# Minibinder variants against an Exidia glandulosa zinc-binding domain protein

The target was the reverse transcriptase zinc-binding domain-containing protein from Exidia glandulosa HHB12029.

Target sequence: MSALVQLRIGHAPLNKHLNRINCTESAACDACSAPSESVRHFVLECPAYAEQRWSMRLRLRRDAQSLSKLLYTEPGLNAIAKFITTTGRFRNTHTVAPRRR

Starting minibinder: SIRAMRRDHRREKREMKALMRKDFRAFVAYNIRRLRAAGAKDIPKKVAKIKARHKHKMRYIFKIMDKDFKAKLKAAKKAQQ

Backbone model:
Amino acid sequence: MSALVQLRIGHAPLNKHLNRINCTESAACDACSAPSESVRHFVLECPAYAEQRWSMRLRLRRDAQSLSKLLYTEPGLNAIAKFITTTGRFRNTHTVAPRRR
Amino acid sequence: SIRAMRRDHRREKREMKALMRKDFRAFVAYNIRRLRAAGAKDIPKKVAKIKARHKHKMRYIFKIMDKDFKAKLKAAKKAQQ
């Protein structure tokens, strides 16, 4: 399941979701310490990725402020995919399956 | 209409400027926290560099927006002929 599909349904391995399913102890953003690393926080707000978000905003202008436009239109998906790649947020994720003994 | 296009362009630039200012305040606060946690020296000097880069970035962004608008305006005027 691609990161884009996971973002649409709120199942991306961001700390808000991971905390909800008991895969992390905290919902807080590891990059900037905001209390909840939600999809909205990651895509629109987190200051750790402010420079990476810039290209997305220039390409989509006003639409870059709308999660629905970003996640459900072809130009939005192209921009968000590039944003995800440049942030590296999901590059080394080991959260796909929690480890159990 | 041409008049509507010019109004929308001015609004887009105002909105972009507000977003850049909001982003800048958050980015500066984040970098100050990160630099302090790392024990960095000369934090005010490093912040001054961030401010200078933001100013240049804003000018660059507005240049691109104006260029894109001029192209749209030219196309709209041609379509009216």

All structures were computer models, and every effect on binding was predicted from them, not measured.

## 1. L19Q

Binder L19, on helix 1, rested against target Q65. With glutamine there, computed binding was about the same, and the starting design remained the parent. Q19 still lay against Q65, suggesting that a polar side chain of similar reach could serve.

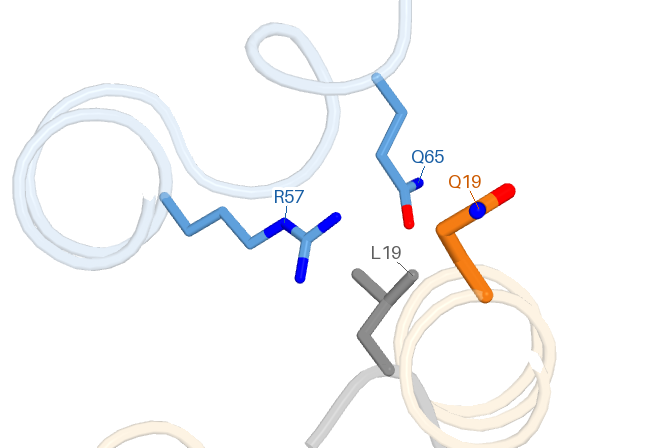
L19Q near target R57 and Q65, with the old side chain gray, the new one orange and target residues blue. Only one of the repeated predictions is pictured each time, with dashes for its possible hydrogen bonds; the text follows the consensus of the predictions, so the two can differ.

## 2. M16K

Lysine replaced the helix 1 methionine that lay against target W54. The variant was predicted to bind far worse and was dropped. It could not be placed reliably on the target, perhaps because a charge was poorly tolerated where methionine had covered the tryptophan ring.

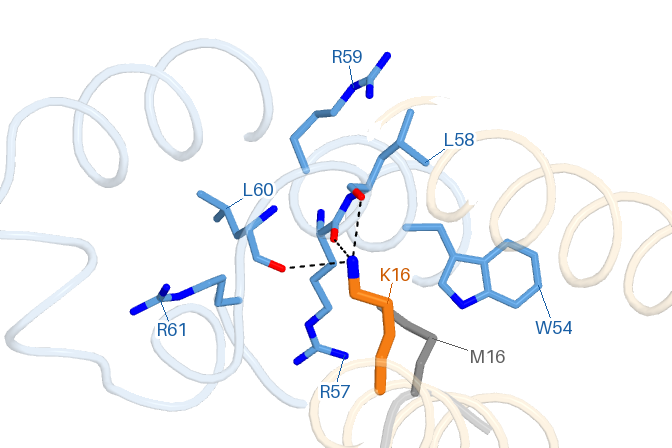
M16K with target W54 and R57 through R61.

## 3. H54L

Binder H54, on helix 2, had no consistent contact with the target. The leucine variant was a better predicted binder and became the parent. L54 packed against target E51 and W54, probably giving the ring a more nonpolar neighbor. Binder D23 gained a hydrogen bond to W54, M16 shifted from W54 to target R57, and L19 also met R57.

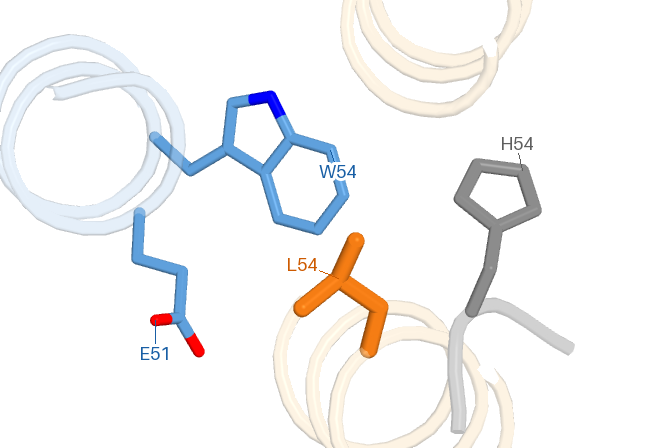
H54L beside target E51 and W54.

## 4. D23E

On helix 1, binder D23 touched target W54 and hydrogen-bonded to it. Computed binding went up with glutamate, and the edit joined H54L in the parent. E23 kept both interactions and formed salt bridges with target R53 and R57, likely helped by its extra methylene. Binder F24 also reached W54, and K57 traded packing on target E51 for a hydrogen bond to its backbone.

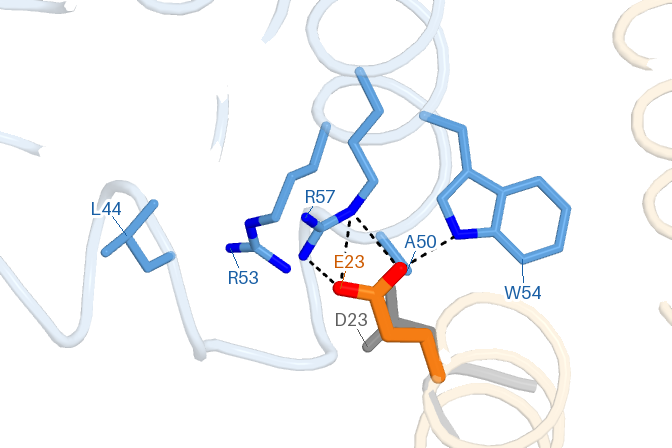
D23E with target R53, W54 and R57.

## 5. D8E

This edit lengthened a helix 1 aspartate that only grazed target R62. Predicted binding held steady, so the parent was kept. E8 stayed just as marginal, and a new contact between binder F27 and target A48 brought no evident benefit.

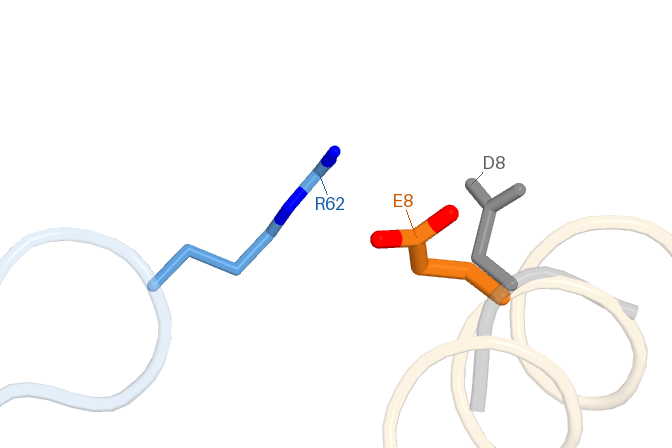
D8E near target R62.

## 6. I61F

Binder I61, on helix 2, sat against target W54 and L58. The phenylalanine variant was predicted to bind about equally and was not adopted. F61 touched target R57 and L58. Helix 2 gained packing on target E51 and L58, but binder E12 lost target R61 and L19 lost Q65, so the changes may have cancelled.

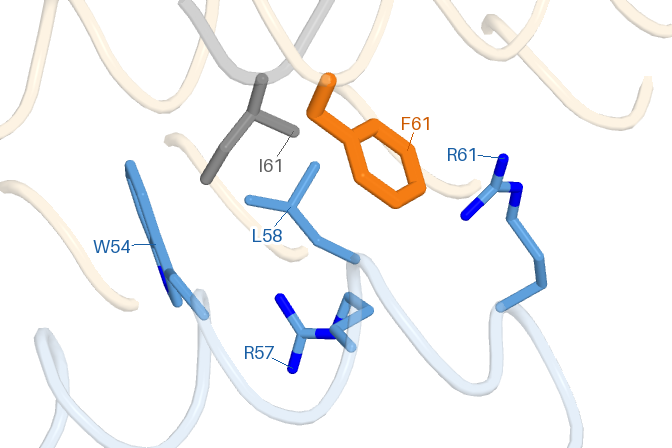
I61F among target W54, R57, L58 and R61.

## 7. A26L

Leucine replaced a helix 1 alanine that brushed target P47. Computed binding hardly moved, and the parent stood. The larger side chain still only skimmed P47, apparently finding nothing to fill.

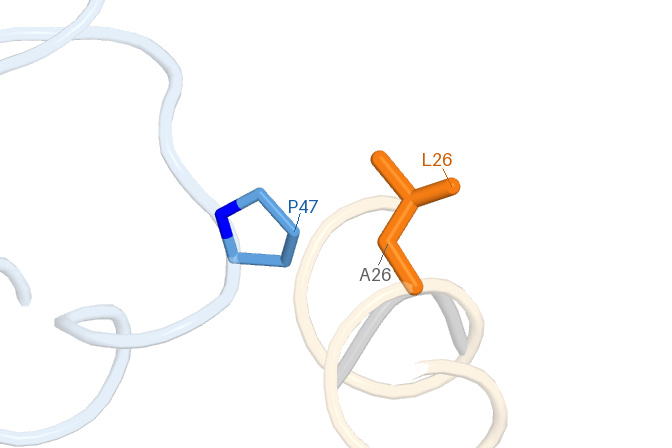
A26L near target P47.

## 8. A71K

Binder A71, on helix 2, had no regular partner on the target. The lysine variant was a comparable predicted binder and was not carried forward. K71 found no partner either, consistent with a position outside the interface.

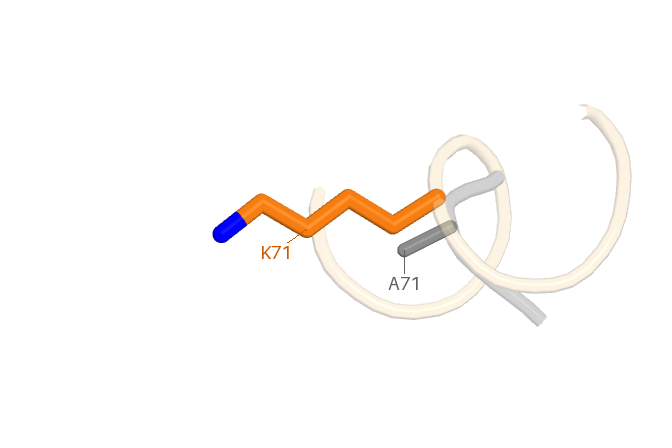
A71K, with no target residue close enough to draw.

## 9. E15F

Binder E15, on helix 1, formed a salt bridge with target R62. Phenylalanine made a poorer predicted binder, so E15 stayed. The ring packed on R62, while binder E12 lost its salt bridge and packing with target R61. Binder R11 no longer sat near the like-charged R62, but that relief apparently could not offset two lost ion pairs.

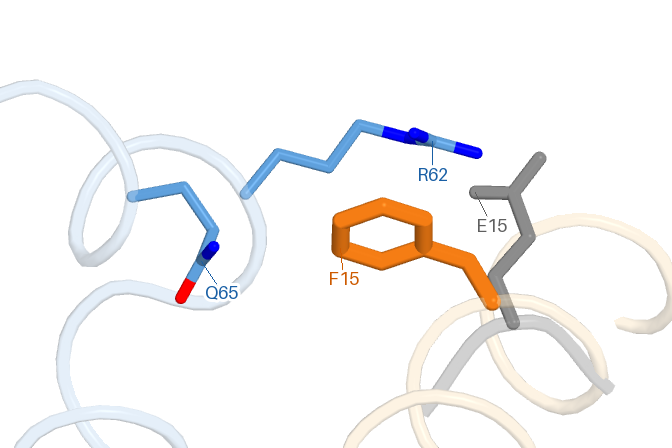
E15F with target R62 and Q65.

## 10. E23L

Leucine replaced the glutamate that bridged target R53 and R57 and both touched and hydrogen-bonded to W54. Computed binding went down sharply, and the edit was discarded. No dependable bound arrangement emerged. Leucine can form neither salt bridges nor side-chain hydrogen bonds, which likely explained the loss.

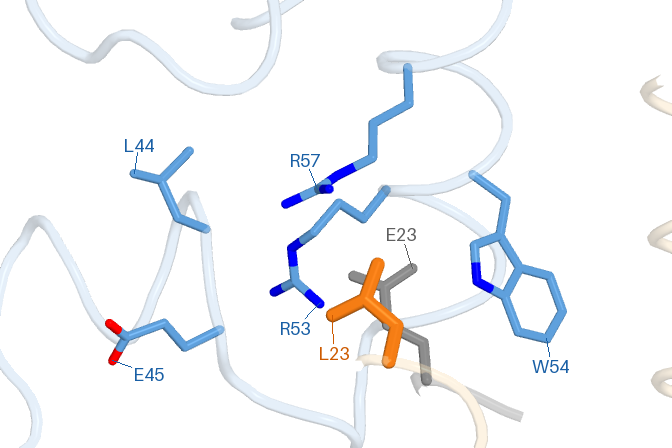
E23L with target R53, W54 and R57.

## 11. F27D

Binder F27, on helix 1, covered target A50 and E51. With aspartate there, the design was a far poorer predicted binder, and the parent was retained. The modelled complex was too uncertain to assign contacts. The edit plausibly removed a broad packing surface while setting a negative charge beside E51.

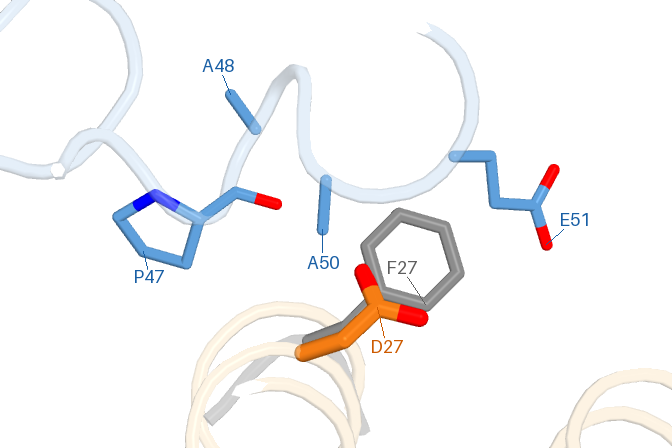
F27D near target P47, A48, A50 and E51.

## 12. M16G

In this parent, binder M16 leaned on target R57 and R61. The glycine variant was predicted to bind much worse and was set aside. G16 made no lasting contact, and salt bridges from binder E12 to target R61 and binder E23 to target R53 disappeared. Together with M16K, this suggested a need for nonpolar bulk, though glycine may also have loosened the helix.

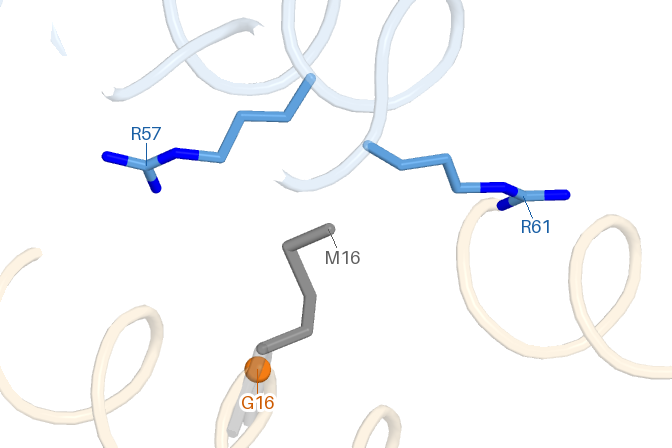
M16G with target R57 and R61.

## 13. L19T

Threonine replaced the binder leucine that packed against target Q65. Computed binding went down, so leucine stayed. T19 scarcely reached target R57 and Q65. Binder Y60 gained target L58, but E23 lost its bridge to target R53 and K57 its hydrogen bond to target E51. Since glutamine had been tolerated in the starting design, threonine's short, branched shape was a likelier cause than its polarity.

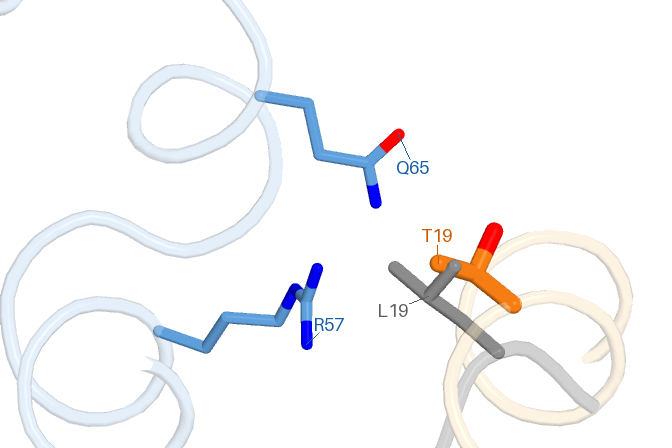
L19T near target R57 and Q65.

## 14. E15Y

Binder E15, paired with target R62, was changed to tyrosine. This variant was predicted to bind worse and was not kept. Y15 lay against R62, and binder E12 and E23 lost their bridges to target R61 and R53, respectively. As with phenylalanine, aromatic packing seemed a poor substitute for an opposite charge.

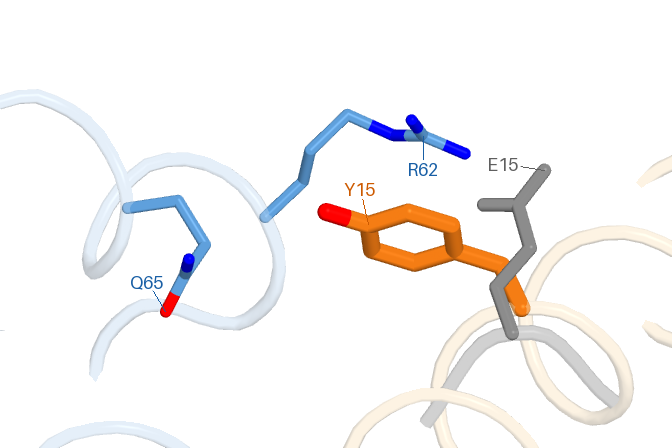
E15Y with target R62 and Q65.

## 15. M20R

Binder M20, on helix 1, rested on target W54. The arginine variant was predicted to bind better and became the parent. R20 still packed on W54, binder M16 and L19 joined it there, and D8 gained a salt bridge to target R62, although E23 lost its bridge to target R53. A cation–π interaction or closer packing around the tryptophan may have supplied the gain.

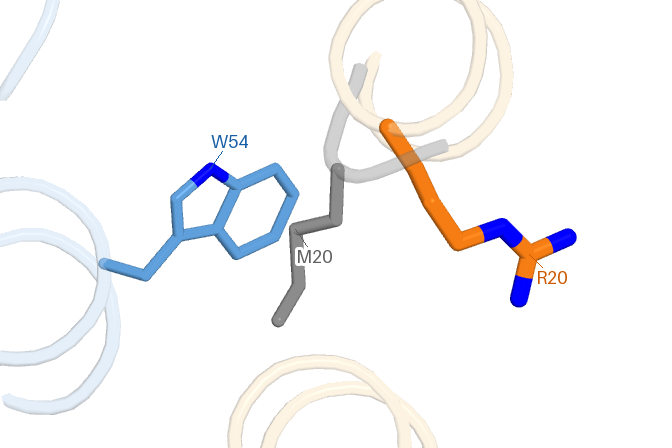
M20R beside target W54.

## 16. D8R

This edit reversed the charge of binder D8, now bridged to target R62. Computed binding went down, and the parent was unchanged. R8 sat near the like-charged R62, binder E15 lost its bridge to that residue, and E12 switched from target R61 to R62. Given the earlier tolerance of glutamate, charge repulsion was the probable cause.

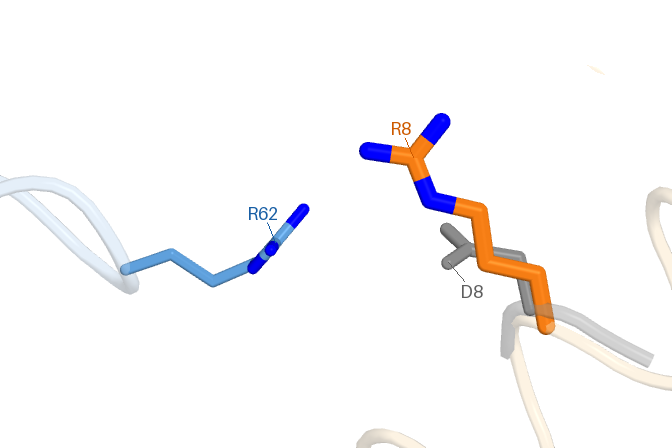
D8R near target R62, with the old binder laid onto the new pose.

## The final design and what the target favors

The best design combined H54L, D23E and M20R. It was a far better predicted binder than the start, with a confidently modelled interface.

Final sequence: SIRAMRRDHRREKREMKALRRKEFRAFVAYNIRRLRAAGAKDIPKKVAKIKARLKHKMRYIFKIMDKDFKAKLKAAKKAQQ

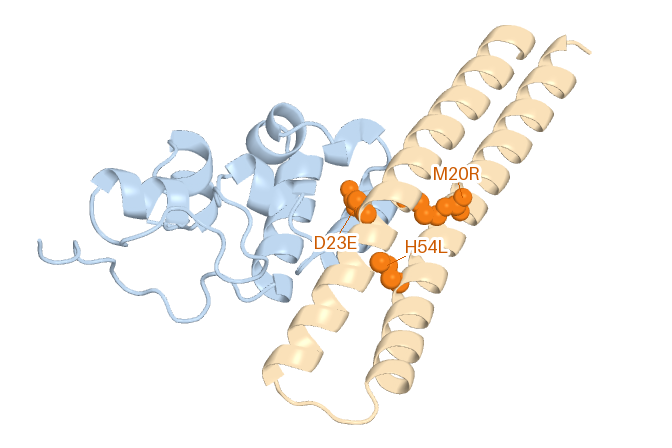
The final complex, with the target pale blue, the binder pale orange and side chains that differ from the start as orange spheres.

The predictions favored surrounding target W54. On the binder, that meant nonpolar bulk at 16 and 54, arginine at 20, a side chain with leucine's reach at 19, and glutamate at 23 to link target W54 and R57. Binder F27 supplied a broad surface against target A50 and E51, while position 61 accepted either isoleucine or phenylalanine. Target R62 favored acids at binder positions 8 and 15, and the unedited E12 and D68 paired with target R61.

The changes to avoid, by these predictions, were lysine or glycine at 16, leucine at 23 and aspartate at 27, followed by aromatics at 15, threonine at 19 and a positive charge at 8. Larger side chains at the peripheral positions 26 and 71 brought no predicted benefit.